# Substitutions in a minibinder against a bacterial DUF86 domain-containing protein

Target, a bacterial DUF86 domain-containing protein: MTTAPKVWARLEFLVRVVRKECRHLLTTNARLFDGGLDLEQLRRLEETPDTAERVEAFVGRFGRLQDTVGDKLLPLLLALLGEKAGSAIDNLDLAERLGWIESTEDWMTMRNLRNQMVHEYVEDMQIFHEALWSGHRFVSRLTGSAENMLNEIERRNAER

Starting binder: MEIDVEKIADSLEKPGRFEGLYDVLNYKDDDLEEEYKMVKKMYKVLKKKFKKLKKNGKLTPNEIGALRIVLLSLKEQVDELKDEIEFEKSQ

The predicted pose of the binder on its target:
Amino acid sequence: MTTAPKVWARLEFLVRVVRKECRHLLTTNARLFDGGLDLEQLRRLEETPDTAERVEAFVGRFGRLQDTVGDKLLPLLLALLGEKAGSAIDNLDLAERLGWIESTEDWMTMRNLRNQMVHEYVEDMQIFHEALWSGHRFVSRLTGSAENMLNEIERRNAER
Amino acid sequence: MEIDVEKIADSLEKPGRFEGLYDVLNYKDDDLEEEYKMVKKMYKVLKKKFKKLKKNGKLTPNEIGALRIVLLSLKEQVDELKDEIEFEKSQ
Repeated sequence: MTTAPKVWARLEFLVRVVRKECRHLLTTNARLFDGGLDLEQLRRLEETPDTAERVEAFVGRFGRLQDTVGDKLLPLLLALLGEKAGSAIDNLDLAERLGWIESTEDWMTMRNLRNQMVHEYVEDMQIFHEALWSGHRFVSRLTGSAENMLNEIERRNAER
Repeated sequence: MEIDVEKIADSLEKPGRFEGLYDVLNYKDDDLEEEYKMVKKMYKVLKKKFKKLKKNGKLTPNEIGALRIVLLSLKEQVDELKDEIEFEKSQ
């Protein structure tokens, strides 16, 4: 069982990690999408390794931030508040009730998109392209959800 | 949360490969040291298999990209877990 000083130390560490992951995702998101990204470009990734690397980084970072926030930050923050961490869905439902995420359904959609991106990159480039753009449209919700939790942690840290 | 990393690596040589990559990406363990050990193992085993298959011309460009996504995620996770373990030891 983790003591309160150890919970705070781990939360402070995760705040730094999540900030870095948000920064990396936002940078990659801008680099990949700001000039447009059409299906023909994706069909020629072998010829354009710089674009291929940006695609790879985006998918990885989109998934990494979800994993860190959903699997590590959220359960630990709930534990700080005296809540018992439940299943992943239970934690997301509570985060929604607390106003940290917009909805559990949005989070599950983002998770499904990440899994779909990895699968369809090999199987169907048209579906992959659609999933990438859907992920792109979720980026601000994902980073906003992370920031809500970071702000909660920082506010509580200032009051302790 | 048991993952058979060697079975997943071996499946990369067969048609219908890559099915186990979701399990690799979704792996979690509440024990920080055990998570580090398993993720590091997944990274090393899959990277070795990836290099072998790529060198032997057994991967399409899209398969190379999908595996790079997984390997990048694992590498970042290994590095972050190592830093977290070292941080906790310094407390």

All structures and outcomes here were predicted computationally, and none was tested by experiment.

## G65R+R68M

In binder helix 4, G65 grazed target E56 and Y121, while R68 formed a salt bridge with that glutamate. Following G65R+R68M, the binder was predicted to bind less tightly than the start. R65 reached target F128, but the bridge vanished, as did binder N62's hydrogen bond to the target Y121 backbone. Either loss may have contributed.

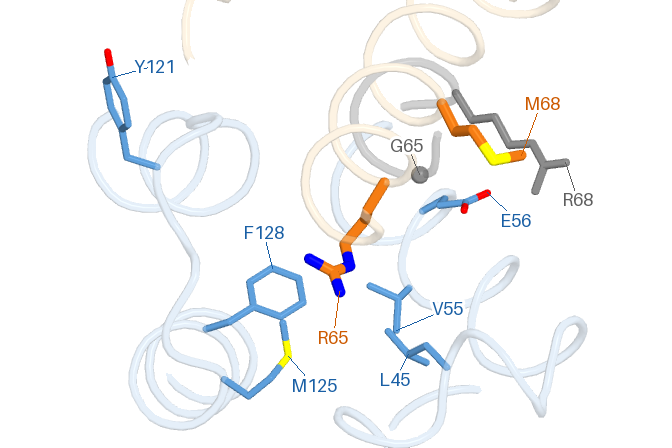
G65R+R68M near target E56, Y121 and F128, with old side chains gray, new ones orange and target residues blue. Throughout, dashed lines are the polar contacts of just the one model drawn; a bond that most other predictions lack is treated as absent in the text.

## K28M+E84R

Binder loop residue K28 lay against target D71, and E84 in helix 4 paired with target R10 and touched F13. This mutant greatly impaired predicted binding. M28 still met target D71, while R84 lost the salt bridge and sat against target F13 and L14, near K72. Charge repulsion was a plausible cause, though E84R was not tried alone.

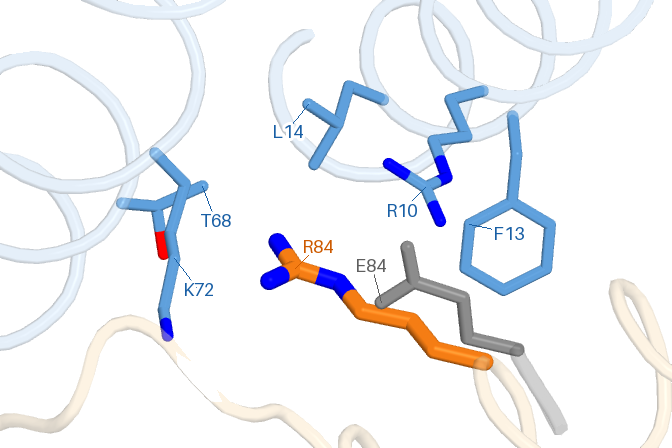
E84R among target R10, F13, L14 and K72.

## F18M

F18 in binder helix 2 rested on target V122. Computed against the incumbent, still the starting design, F18M was flat for binding and was not kept. Methionine covered the same valine, suggesting that the contact needed no aromatic ring.

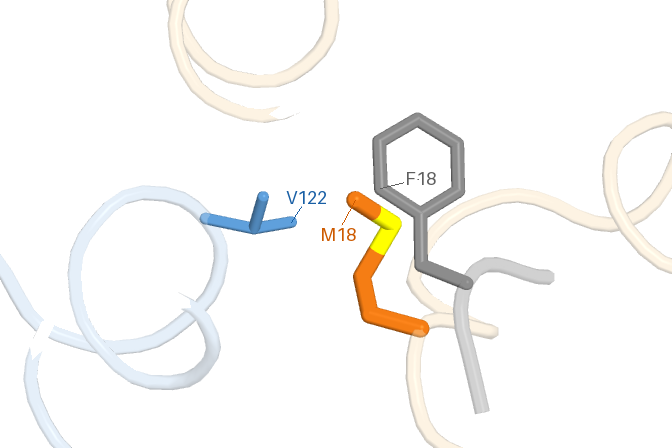
F18M beside target V122.

## L25H+K28Y

Binder L25, in helix 2, leaned on target R114, and binder K28 on target D71. With both substituted, weaker binding was predicted. H25 made a backbone hydrogen bond to target R64, Y28 moved to target K72, and binder Y22 lost contacts. The new bond apparently could not repay the disturbed packing.

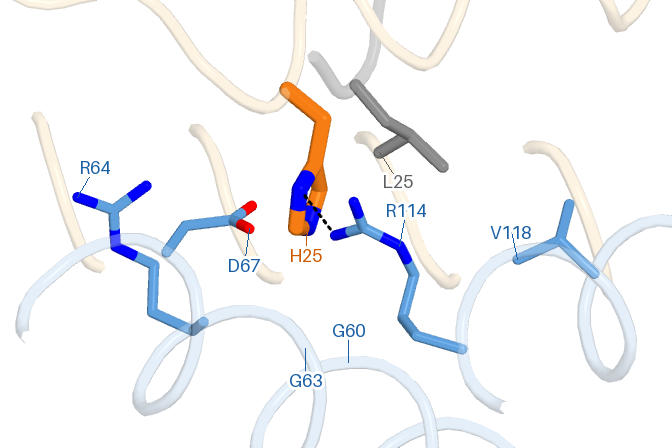
L25H near target R64, D67, R114 and V118.

## S73K

S73 in binder helix 4 only brushed target R64. S73K did not move predicted binding and was dropped. The lysine merely skimmed target R64 and D67, so its charge seemingly found no firm partner.

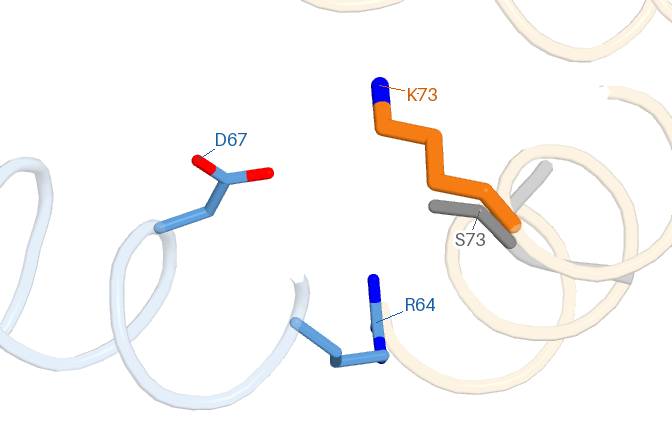
S73K beside target R64 and D67.

## Q77Y+E88L

In binder helix 4, Q77 lay against target R64, and E88 scarcely reached target R10. The computed outcome was positive for binding, and this mutant became the incumbent. Y77 stayed on target R64 and hydrogen-bonded to K72, while L88 covered target A9 and R10. Added packing probably helped, since arginine offers a hydrocarbon stem as well as a charge, but neither substitution could be credited alone.

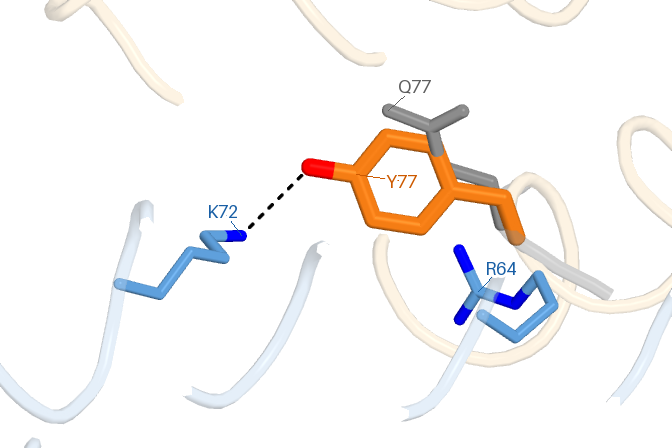
Q77Y with target R64 and K72.

## Y22F+I69V

Y22 in binder helix 2 touched target N115 and H119 and hydrogen-bonded to their backbones. I69 in helix 4 contacted target E56, V59 and Y121. Following Y22F+I69V, the binder was expected to bind about as tightly as the incumbent, which stayed. F22 settled on target N115 and V118, and V69 let go of target Y121. The tyrosine's hydrogen bonds thus looked dispensable.

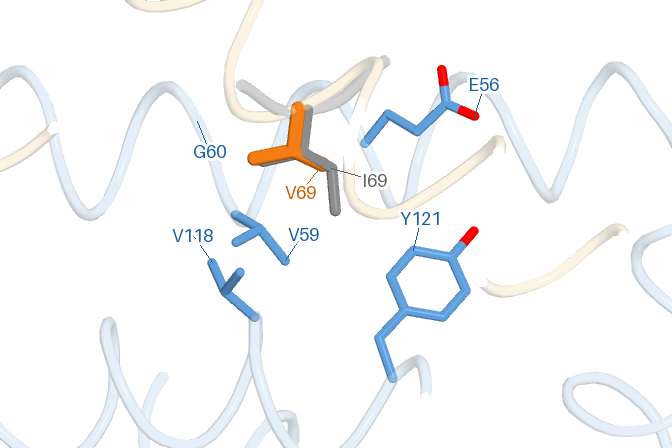
I69V near target E56, V59 and Y121.

## N26Y+F87Q

Binder N26, in helix 2, hydrogen-bonded to target R114, and F87 in helix 4 covered target A9, E12 and F13. The pair of substitutions impaired modelled binding. Y26 bonded to target N115 instead, while Q87 bonded to target R16 but kept only F13 of the old patch. Losing the R114 bond, nonpolar coverage or both probably outweighed the gains.

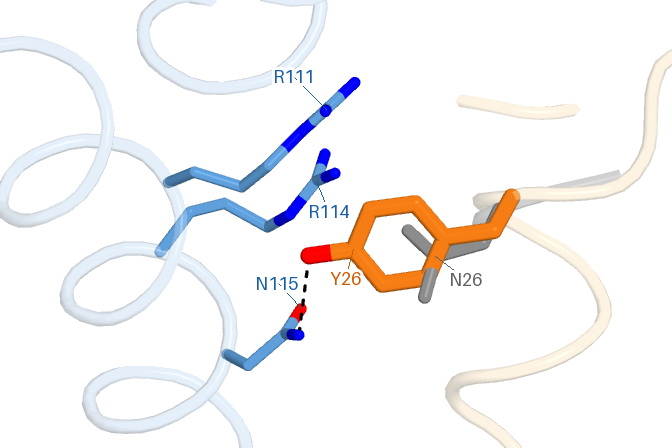
N26Y with target R111, R114 and N115.

## N62V+L72K

In binder helix 4, N62 hydrogen-bonded to the target Y121 backbone, and L72 grazed target E56. Computed against the incumbent, the outcome was negative for binding. V62 shifted to target V122, and the new lysine found no lasting partner. Valine's side chain cannot hydrogen-bond, a possible cause, although binder E35 and Y77 also lost their bonds to target K72.

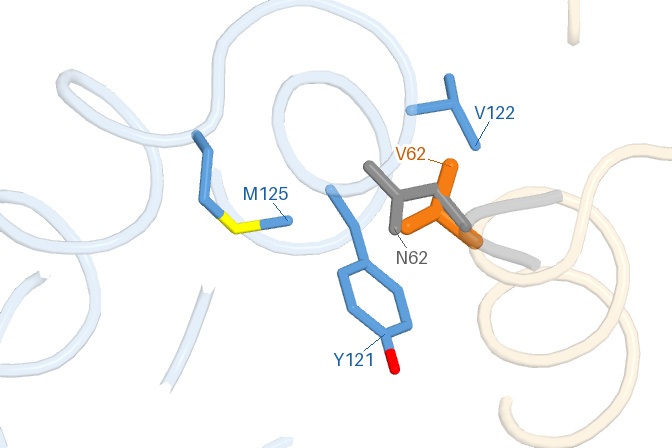
N62V near target Y121, V122 and M125.

## D29G

Binder loop residue D29 had no stable contact with the target. Following D29G, predicted binding was about as tight as before, and the incumbent stayed. Glycine made no lasting contact either. Binder E35 and Y77 again lost their bonds to target K72, suggesting that these mattered little.

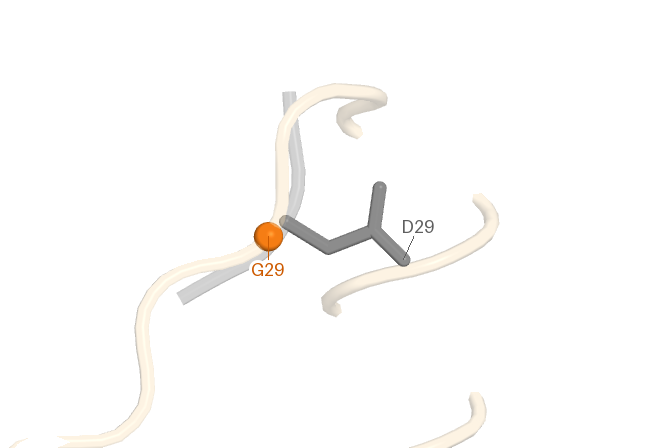
D29G, with no target residue near enough to draw.

## Y22I

Binder Y22 still touched target N115 and H119 and bonded to both backbones. Y22I improved predicted binding and joined the incumbent. Isoleucine gave up both hydrogen bonds and nestled against target N115 and V118. A branched aliphatic group may have fitted better, though the contacts did not explain its edge, since phenylalanine had reached the same residues in Y22F+I69V.

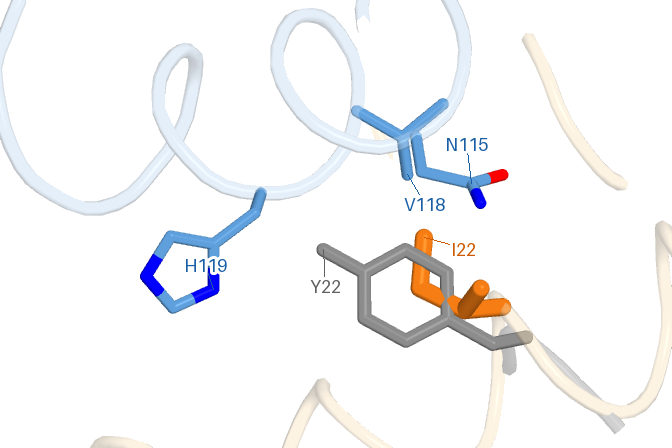
Y22I with target N115, V118 and H119.

## F18M+N26D

Binder F18 sat on target V122, and binder N26 hydrogen-bonded to target R114. The computed effect on binding was flat, and neither substitution was kept. M18 retained its contact, and D26 formed a salt bridge with target R114, which seemed to accept either short polar partner.

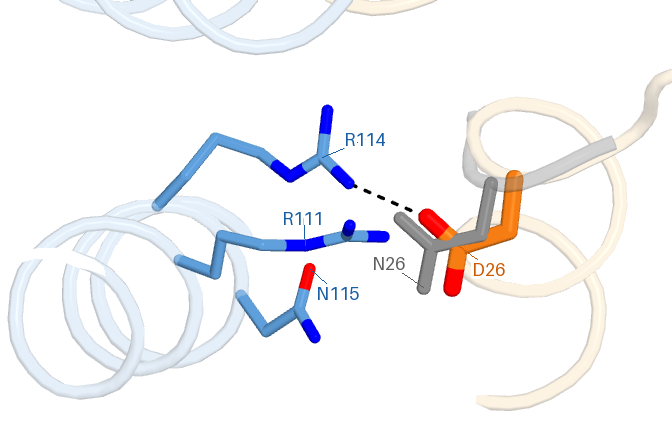
N26D near target R111, R114 and N115.

## F18Y+E19D

In binder helix 2, F18 contacted target V122, and E19 lightly brushed target H119. With F18Y+E19D, predicted affinity roughly matched that of the incumbent, which stayed. Both contacts persisted, probably because the substitutions preserved the ring and the charge.

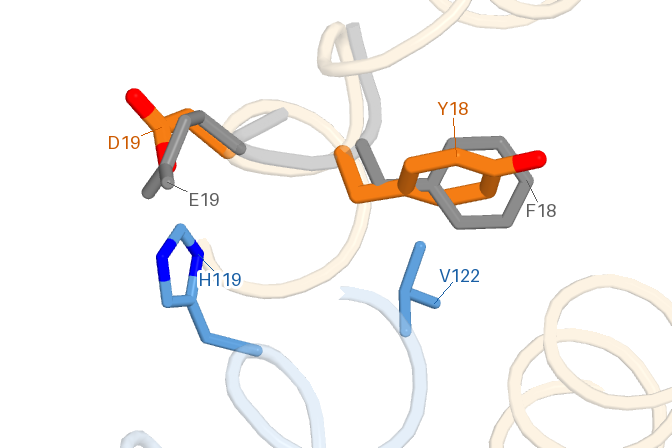
F18Y+E19D beside target H119 and V122.

## I22K+L32H

Binder I22 lay against target N115 and V118, and L32 in helix 3 just reached target K72. This mutant weakened predicted binding. H32 hydrogen-bonded to target R10, but K22 left target V118 and only skimmed N115. Binder E84 also lost a salt bridge to target K72. Placing a charge at a nonpolar contact was a likely contributor.

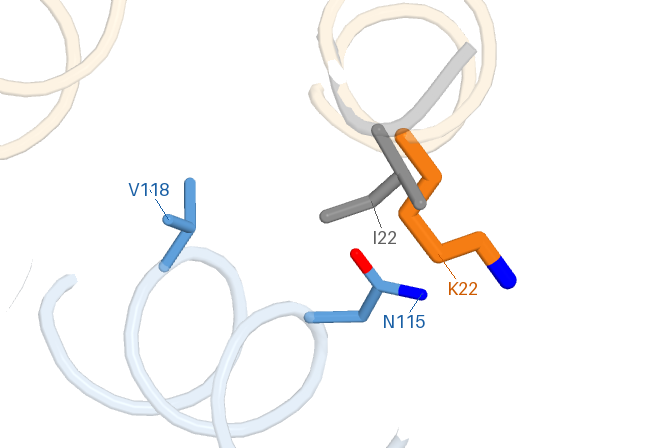
I22K with target N115 and V118.

## F18M+E76I

Binder F18 rested on target V122, while E76 in helix 4 hardly met target R64. Computed against the incumbent, the outcome was positive for binding, and both substitutions were carried forward. M18 stayed on target V122, I76 packed against target R64, and binder L72 gained target A57. Because F18M alone had been neutral in the starting design, E76I probably supplied the gain.

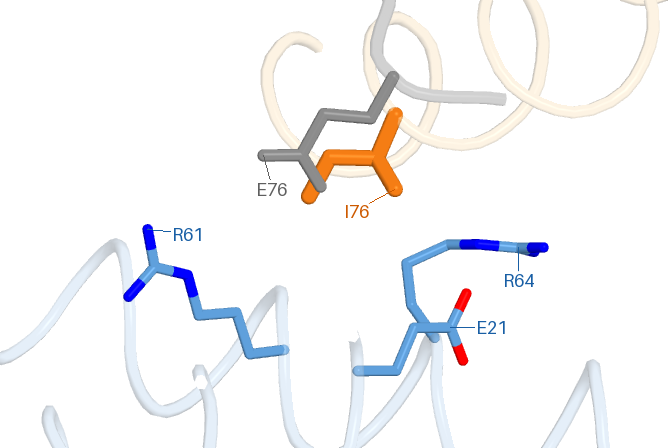
E76I near target E21, R61 and R64.

## N26G+E80R

Binder N26 bonded to target R114. E80 in helix 4 touched target V17 and paired with R64, despite the target's nearby E21. Following N26G+E80R, the binder was predicted to bind less tightly. G26 lost contact, and R80 put a like charge beside target R64. Either the missing hydrogen bond or the charge reversal could have been responsible.

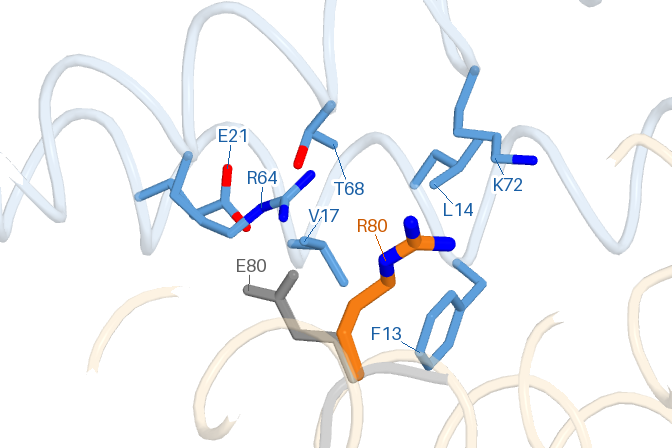
E80R among target V17, E21 and R64.

## N62I

Binder N62 held its hydrogen bond to the target Y121 backbone. N62I alone impaired modelled binding. Isoleucine packed against target Y121 and V122 without that bond, and binder E63 came off target V122. Together with the earlier valine mutant, this suggested that packing could not replace the polar contact.

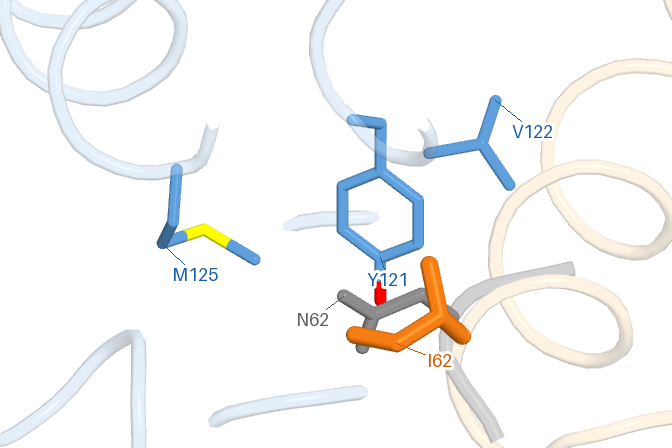
N62I with target Y121, V122 and M125.

## L25M+E63M

Binder L25 touched target R114 and V118, and E63 in helix 4 touched target V122. The computed outcome was flat for binding, leaving the incumbent in place. Both methionines kept those contacts, apparently serving as equivalents. Extra packing by binder M18 and I22 around target H119 brought no evident benefit.

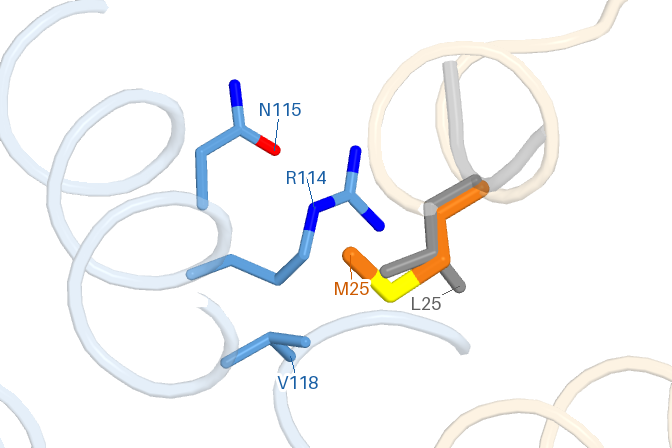
L25M near target R114, N115 and V118.

## Final design: F18M+Y22I+E76I+Q77Y+E88L

The best design was predicted to bind far better than the start, with a confidently modelled interface.

Final binder: MEIDVEKIADSLEKPGRMEGLIDVLNYKDDDLEEEYKMVKKMYKVLKKKFKKLKKNGKLTPNEIGALRIVLLSLKIYVDELKDEIEFLKSQ

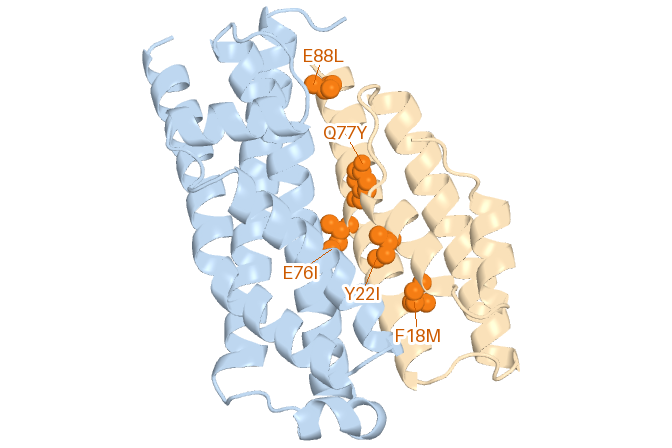
The final complex, with the target pale blue, the binder pale orange and side chains that differ from the start as orange spheres.

## What the target wanted

Along binder helix 4, the predictions favored nonpolar or aromatic packing: I76 and Y77 on target R64, and F87 and L88 over target A9, R10 and F13. They also favored keeping binder E80 and E84 acidic, opposite target R64, R10 and K72. Earlier in that helix, the preferred designs retained R68 against target E56, and N62 for its hydrogen bond to the target Y121 backbone.

In binder helix 2, the predictions favored isoleucine at 22 and leucine or methionine at 25, both against target V118, with asparagine or aspartate at 26 for target R114. Position 18 accepted phenylalanine, tyrosine or methionine on target V122.

The clearest binder change to avoid was a nonpolar residue at 62. On the less certain evidence of paired substitutions, the predictions also disfavored arginine at 80 or 84, lysine at 22, histidine at 25, glycine or tyrosine at 26, and glutamine at 87.